Designing a nanobody against a DUF2849 protein

A leucine in a loop of the target offers a binder two kinds of contact: a nonpolar side chain to lean on and an exposed backbone to hydrogen-bond with. The helix just after that loop supplies much of the remaining site. The target is a DUF2849 domain-containing protein from a Deltaproteobacteria bacterium, and the binder is a 126-residue nanobody. Every structure here is computed, and every verdict on binding is a prediction from a modelled interface, not a measurement.

Target sequence: MPPATHWVVTASFTDDGSNAYRRADGTWSRALAEAGLLTEEATGKVHAAQAVADEQRLISDPYVIEVHASDSKVEALSARERIRATGPTVPIRRPDSGLRR

Starting nanobody: QVQLVESGGGSVQAGGSLRLSCAASGNISSIYVMGWFRQAPGKEREGVAALTTGSGSPYYADSVKGRFTVSLDNAKNTVYLQMNSLKPEDTALYYCAAFVVLRSSSGSYRVLDPYWGQGTQVTVSA

A model of the two together, with the target as the first chain:
């Protein structure tokens, strides 16, 4: 099936600036794959506005991004948001031992 | 599992006022935002005004700020939209929406829209 257009609410966590994606249960995840998917941009804009008003202690700068979603994959439409979702191009962690998860 | 019933729509001349009501029933304990959206013929649905059920902080679209007031009666689980200084461009089908927080094991790609009412027509004549 071709991917269908959906919307996701994203932000930055206030404590460390890391990427935040709003789950369907109202919590925030660092992983785009866990984001709740909306079928209308207008509902995402309401969520973002309420997060500005009510969740400033947890997240900052909420906004809506467009994604394509299929059964197993969520991908941001813009290159900026795709890069943002995957983190830095050179990870700062111990070397990969070849054990993939 | 949430039912929403809007009322209060109607016809009014420009400059007039209307008050919309939306009563929620069913599994209402999980509602965390209630609000109003509108859709004119041939246009996409747009957000008008909304409140969180806890903090009560309002959201307003720029086109209605200063003219519309959203309020919530938690005891009745009813959200209101007071619409003053109505203009012909406010003509639309107005929908109540309830945003629900679900506590479940999520699939990675869950689509979750708010619950919608059936809509109430507002018509503003010049």
């Amino acid at each position: 099936m071709p991917p269908a257009t959906h919307w996701v609410v994203t932000a930055s966590f206030t404590d460390d600036g890391s990427n935040a994606y709003r789950r369907a249960d109202g919590t925030w995840s660092r992983a785009l794959a866990e984001a709740g998917l909306l079928t209308e941009e207008a509902t995402g804009k309401v969520h973002a506005a309420q997060a500005v008003a009510d969740e400033q202690r947890l997240i900052s700068d909420p906004y809506v991004i467009e994604v394509h979603a299929s059964d197993s994959k969520v991908e941001a439409l813009s290159a900026r948001e795709r890069i943002r979702a995957t983190g830095p191009t050179v990870p700062i962690r111990r070397p990969d031992s070849g054990l993939r998860r | 599992q949430v039912q929403l019933v809007e009322s209060g729509g109607g016809s009014v001349q420009a400059g007039g006022s209307l008050r919309l009501s939306c009563a929620a029933s069913g599994n209402i304990s999980s509602i965390y935002v209630m609000g109003w959206f509108r859709q004119a013929p041939g246009k996409e649905r747009e957000g008008v005004a909304a409140l969180t059920t806890g903090s009560g902080s309002p959201y307003y679209a720029d086109s209605v700020k200063g003219r519309f007031t959203v309020s919530l009666d938690n005891a009745k689980n009813t959200v209101y939209l007071q619409m003053n200084s109505l203009k012909p461009e406010d003509t639309a089908l107005y929908y109540c929406a309830a945003f629900v927080v679900l506590r479940s094991s999520s699939g990675s790609y869950r689509v979750l829209d708010p619950y919608w009412g059936q809509g109430t027509q507002v018509t503003v004549s010049a």

Residues are numbered sequentially along each chain, not by an antibody scheme. At the start, the binder's CDR3 loop runs along that leucine, target L37, while residues from all three CDRs and the framework meet the target helix from A42 to D54. Every swap is in the binder, and each trial is made on the incumbent, the best design so far, and compared with it.

Trial 1. Would the binder be predicted to bind better or worse after F99M and R110Q?

Result: Far worse, apparently. In CDR3, F99 rests against target T43, V46 and H47, and the backbone of R110 hydrogen-bonds to that of target L37. The variant cannot be placed reliably on the target. Flexible methionine may be a poor substitute for a flat ring, but the two swaps are not tested separately.

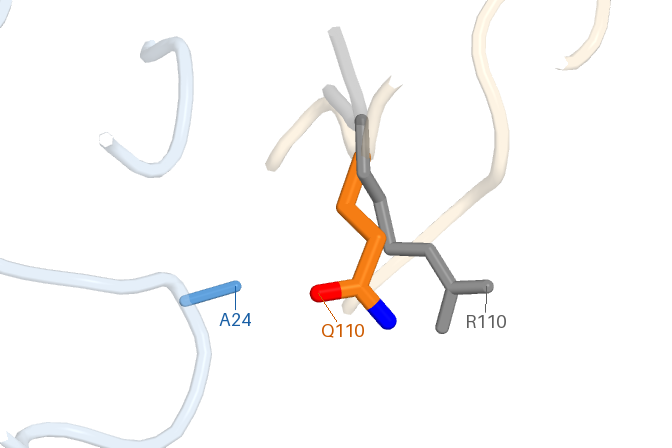
R110Q near target A24, with the old side chain gray, the new one orange and the target's residues blue. Each close-up shows one of several predicted models, with close polar atoms joined by dashes; a bond that most other predictions lack is treated as absent in the text.

Trial 2. If the R110W and V111K variant were made, would it lose grip on the target?

Result: Yes, its predicted grip would loosen. These CDR3 positions start at target L37, with V111 also against target H6. The variant sits in a different pose, where W110 only grazes target Y63 and K111 grazes target D61. A charged lysine may suit the leucine surface poorly, though the bulky tryptophan could also contribute.

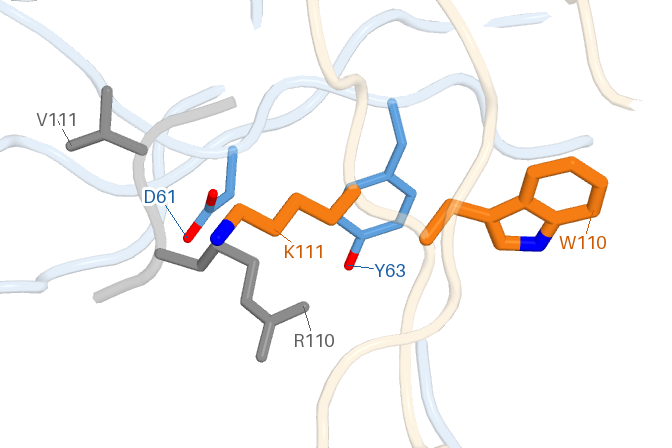
R110W and V111K near target D61 and Y63, with the old binder laid onto the new pose.

Trial 3. Do F99Q and R110F make the binder–target association less stable?

Result: Yes, the modelled association becomes much less stable. Polar glutamine replaces the CDR3 ring that covers the target helix, and phenylalanine replaces the arginine beside target L37. No dependable pose emerges, so lost nonpolar packing is only a possible cause.

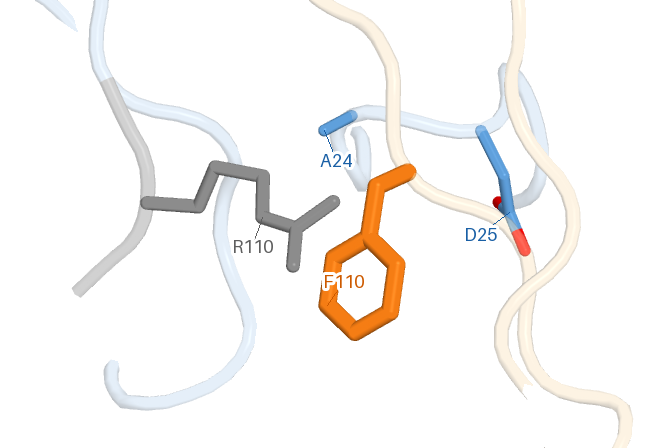
R110F, overlaid on the earlier pose, near target A24 and D25.

Trial 4. How are S55P and S57G expected to affect binding relative to the incumbent?

Result: Binding is likely to be severely impaired. In CDR2, S55 hydrogen-bonds to target D54, and the backbone of S57 bonds to target Q50. The variant has no trustworthy placement. Proline removes a hydroxyl and restricts the backbone while glycine frees it, so together they may reshape the loop.

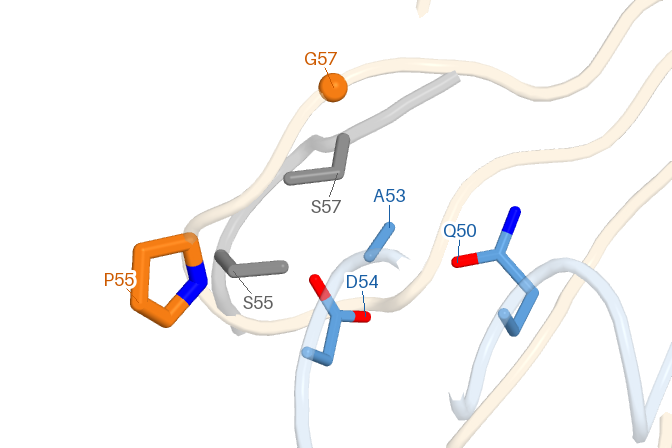
S55P and S57G, overlaid on the earlier pose, near target Q50, A53 and D54.

Trial 5. What is the expected binding outcome of S55Y and F99S?

Result: Probably greatly diminished binding, with no settled pose in the prediction. A large ring replaces the CDR2 serine that bonds to target D54, and a small polar group replaces the CDR3 ring against target T43, V46 and H47. Crowding at one position or a gap at the other could be responsible.

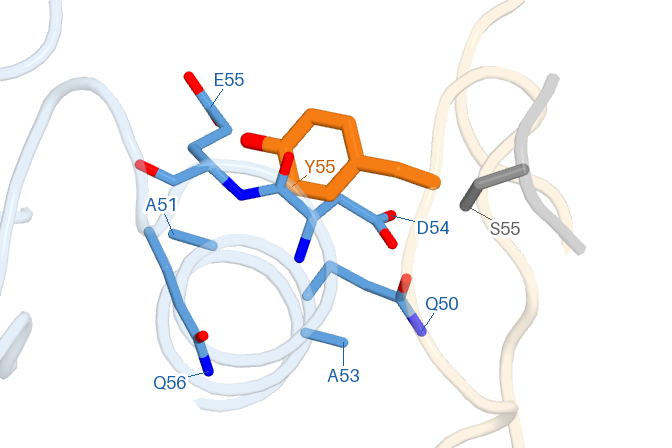
S55Y, overlaid on the earlier pose, near target Q50, A53, D54 and E55.

Trial 6. How does the T52K and F99N variant bind compared with the incumbent?

Result: It is predicted to bind far more weakly. T52 in CDR2 fits against target Q50 and D54. Lysine might in principle pair with that aspartate, but there is no reliable pose to support this. Asparagine at 99 also takes the aromatic surface away from the target helix.

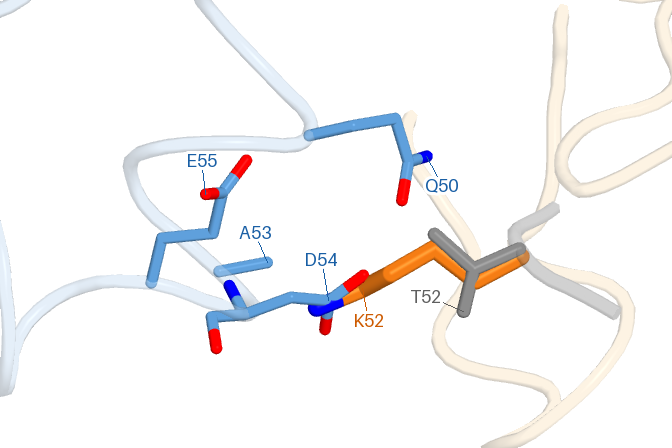
T52K, overlaid on the earlier pose, near target Q50, A53, D54 and E55.

Trial 7. Would predicted binding be better or worse after L51F and Y59P?

Result: Much worse. In CDR2, L51 only brushes target Q50, whereas Y59 lies against target V46 and A49. The variant's placement is uncertain. Proline removes the ring from this nonpolar patch and may distort the backbone, and the larger residue at 51 could add strain.

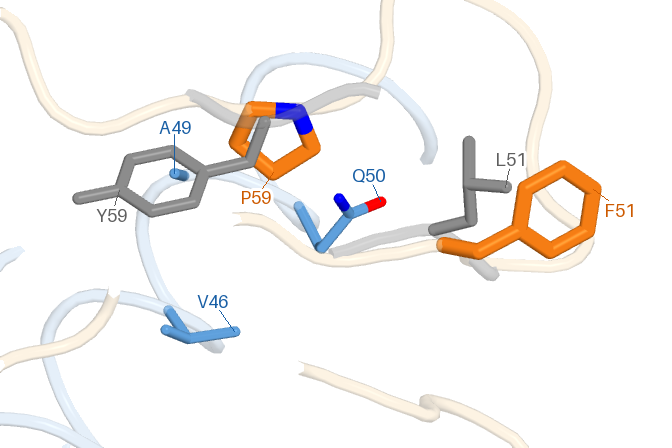
L51F and Y59P, overlaid on the earlier pose, near target V46, A49 and Q50.

Trial 8. Would a variant with Y109Q and D113S lose grip on the target?

Result: Yes, its computed grip would loosen sharply. In CDR3, Y109 contacts target S72 and V74 and bonds to the S72 backbone, while Q109 instead meets target L37 and bonds to the S70 backbone. D113 hydrogen-bonds to both the side chain and backbone of target T39, which the shorter S113 hardly reaches.

Binder Y32 and F99 also lose interactions with target H47, and binder F37 with target T43. New contacts with target A24, D54 and D71 apparently do not compensate.

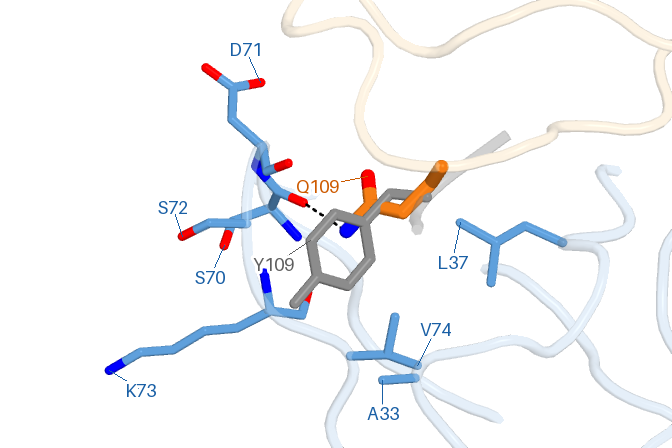
Y109Q near target A33, L37 and S70 through V74.

Trial 9. Do A50G and L112P make the association less stable?

Result: Yes, it is predicted to be far less stable. A50 in CDR2 has only marginal contact with target V46 and Q50. L112 in CDR3 sits against target A24 and pairs its backbone with that of target L37. Proline has no amide hydrogen and could disrupt this pairing, although the variant yields no credible pose to check.

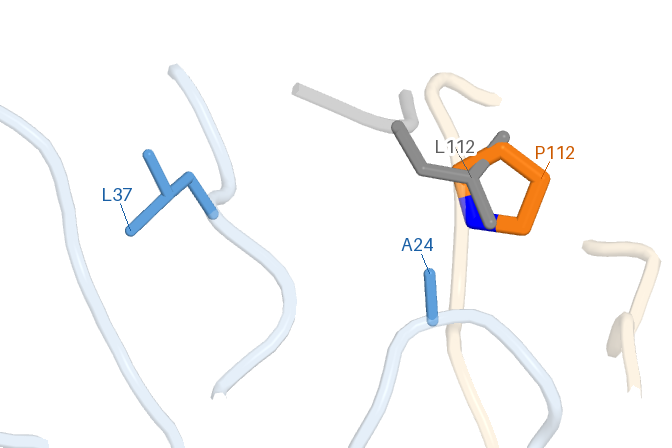
L112P, overlaid on the earlier pose, near target A24 and L37.

Trial 10. Relative to the incumbent, what binding is expected with T52Y and P58D?

Result: It is likely to be heavily impaired, and the modelled binder finds no clear position. In CDR2, tyrosine adds bulk where T52 meets target Q50 and D54, and aspartate replaces a proline that skims target Q50. Crowding or a less rigid loop might explain the loss.

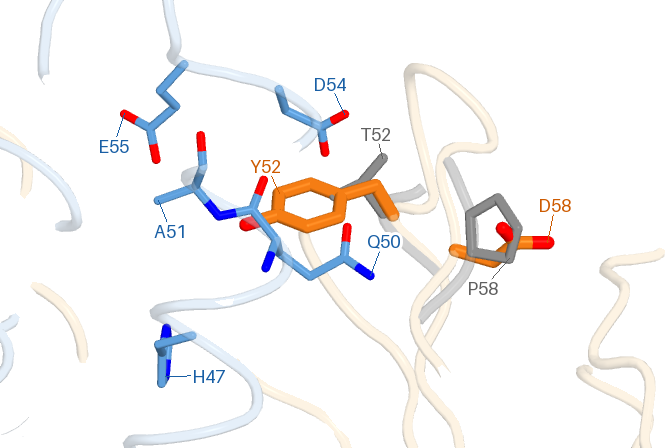
T52Y and P58D, overlaid on the earlier pose, near target H47, Q50, D54 and E55.

Trial 11. What is the expected binding outcome of V33L and Y109R?

Result: Probably improved binding, by the prediction. In CDR1, V33 lightly touches target V46 and Q50, and the longer leucine also brushes H47. In CDR3, R109 gives up the tyrosine's contacts with target S72 and V74 without finding a steady partner, and binder Y32 loses its bond to target R22. These contacts do not explain the gain. Both swaps enter the incumbent.

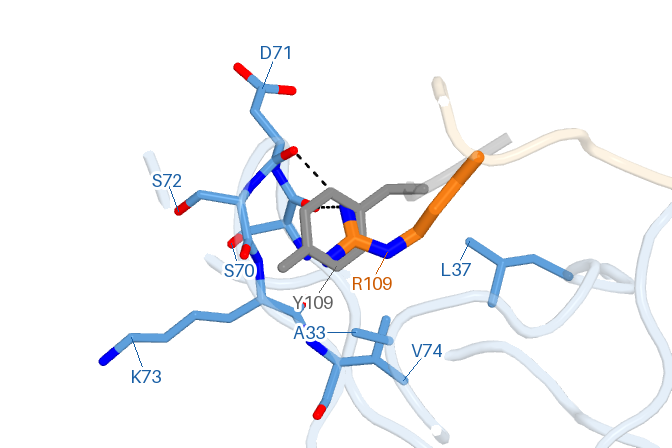
Y109R near target A33, L37 and S70 through V74.

Trial 12. How does the R110L and P114L variant bind compared with the incumbent?

Result: It is predicted to bind more tightly. In CDR3, position 110 trades its backbone bond to target L37 for packing against target A24, a plausible match for leucine. Position 114 moves from target T43 to E40.

The pose shifts. Binder S104 and S106 gain hydrogen bonds to target D71, and binder F99 gains contact with target V46. The salt bridge from framework R45 to target E40 breaks, and some packing by binder F37 and T52 is lost. Neither swap can take sole credit, and both are carried forward.

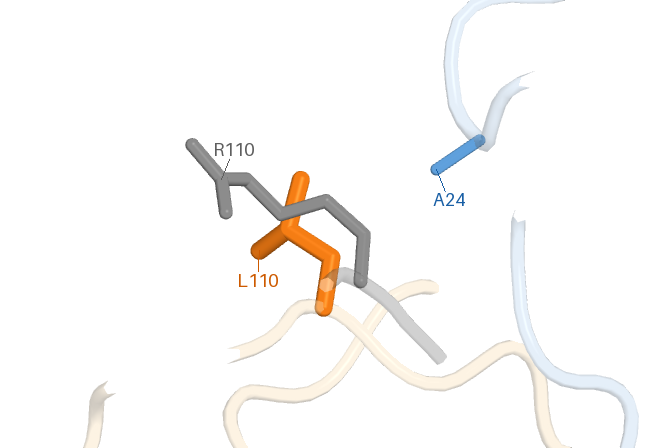
R110L near target A24.

Trial 13. Would the binder bind better or worse after L112Y and L114P?

Result: Better, according to the prediction. In CDR3, Y112 keeps the leucine's contacts with target A24 and L38 and its backbone bond to L37. It loses the bonding to target T39 but adds packing against G36, L37 and H47, so the broad ring may help by spanning loop and helix. The restored P114 returns to target T43.

The pose shifts again, restoring the salt bridge from binder R45 to target E40 and settling binder L33 against target Q50, while the bonds to target D71 disappear. This variant becomes the incumbent.

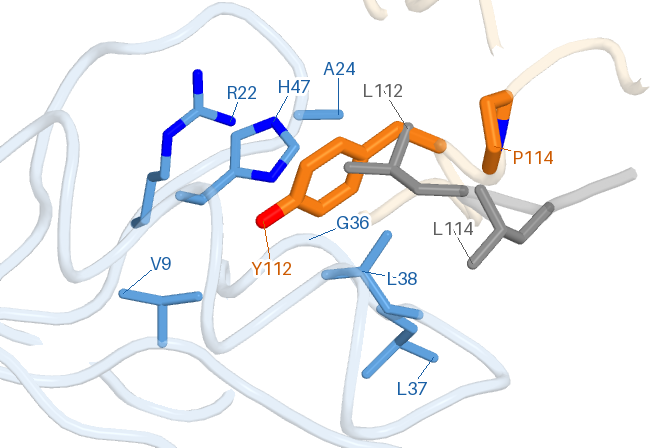
L112Y and L114P, with target A24, G36, L37, L38 and H47 among the residues drawn.

Trial 14. If L110K and Y112M were made, would the binder lose grip?

Result: Yes, its modelled grip would loosen greatly. K110 retains the contact with target A24 and the backbone bond to L37 that L110 makes in the incumbent. M112 keeps most of the tyrosine's contacts but stops packing against target L37. Added charge or loss of the ring may matter, yet such modest contact changes do not account for so large a drop.

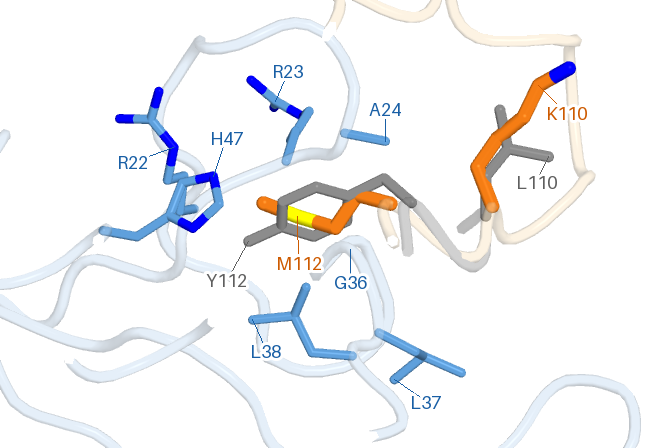
L110K and Y112M near target R22 through A24, G36 through L38, and H47.

Trial 15. Do S57H and Y112N make the association less stable?

Result: Yes, the predicted association becomes less stable. In CDR2, H57 leans on target A53 in place of the serine's backbone bonds to Q50 and D54. The small, polar N112 keeps target A24 and the L37 backbone bond but no longer covers G36, L37, L38 or H47. Gains elsewhere, including hydrogen bonds to target R22 and D54, seem insufficient to offset this.

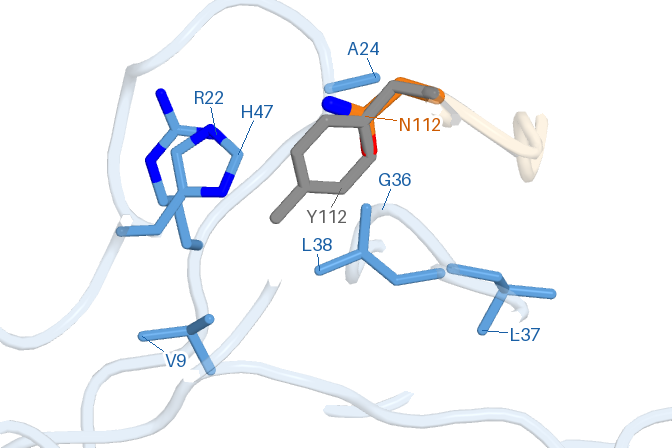
Y112N near target A24, G36, L37, L38 and H47.

Trial 16. How are R109Y and Y112M expected to change binding relative to the incumbent?

Result: It is likely to be strongly impaired. In the incumbent, R109 now lies along target E34, L37 and V74 and bonds to the backbone at S70 and K73. Tyrosine contacts target L37, A69 and V74 and bonds to the backbone at A33 and D71. M112 loses packing against target L37 and H47.

Both variants with M112 fare very poorly, which suggests that the ring matters. However, the N112 variant sheds more packing and suffers less, so the accompanying swaps may matter too.

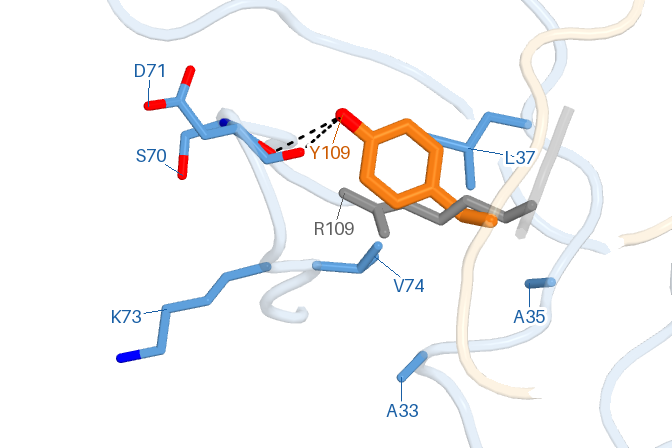
R109Y near target A33, L37, S70, D71, K73 and V74.

Trial 17. What is the expected binding outcome of L33F and Y59E?

Result: Predicted binding is greatly diminished, and no convincing pose remains. Phenylalanine may be too bulky where L33 of CDR1 meets target Q50. In CDR2, glutamate puts a charge where Y59 covers the nonpolar target residues V46 and A49. Either could cause the loss.

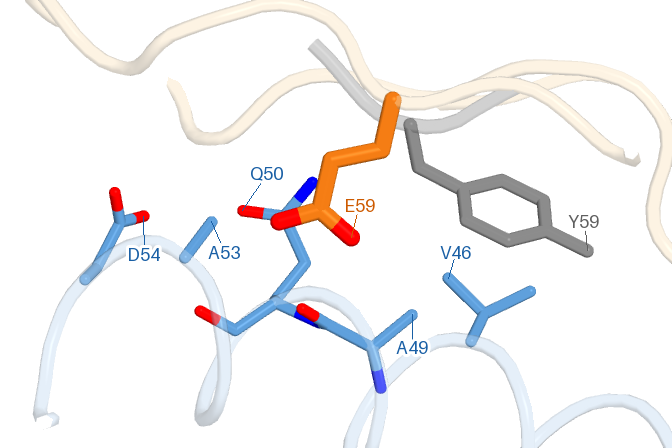
Y59E, overlaid on the earlier pose, near target V46, A49, Q50, A53 and D54.

The best design overall comes from trial 13 and is predicted to bind far better than the start, with a confidently modelled interface. It carries V33L, Y109R, R110L and L112Y, and position 114 is proline again.

Final nanobody: QVQLVESGGGSVQAGGSLRLSCAASGNISSIYLMGWFRQAPGKEREGVAALTTGSGSPYYADSVKGRFTVSLDNAKNTVYLQMNSLKPEDTALYYCAAFVVLRSSSGSRLVYDPYWGQGTQVTVSA

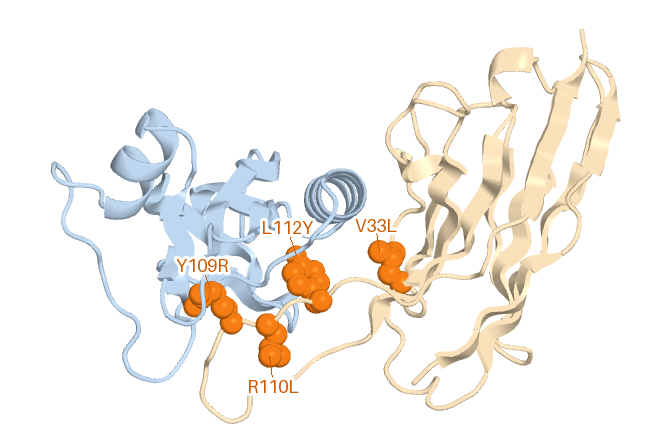
The whole final complex, with the target pale blue, the binder pale orange and the side chains that differ from the start as orange spheres.

The predictions favor a CDR3 whose backbone pairs with target L37 through binder positions 110 and 112. The preferred combination has leucine at 110 against target A24, valine at 111 against target L37, and tyrosine at 112 reaching across to target H47. On either side, a long arginine at 109 bonds to the target backbone at S70 and K73, and aspartate at 113 bonds to target T39.

Along the target helix, they favor aromatic side chains at binder positions 32, 37, 59, 99 and 116, with leucine at 33 and proline at 114. Binder S57 and R45 add polar links, the first to target Q50 and D54 and the second to target E40. Positions 32, 37, 45 and 116 are never varied, so their roles rest on modelled contacts alone.

The predictions disfavor variants that remove the rings at binder positions 59, 99 or 112, put lysine at 110 or 111, enlarge 52, shorten 113, or introduce proline at 55, 59 or 112. Because every trial combines two swaps, each preference for a single position remains an inference.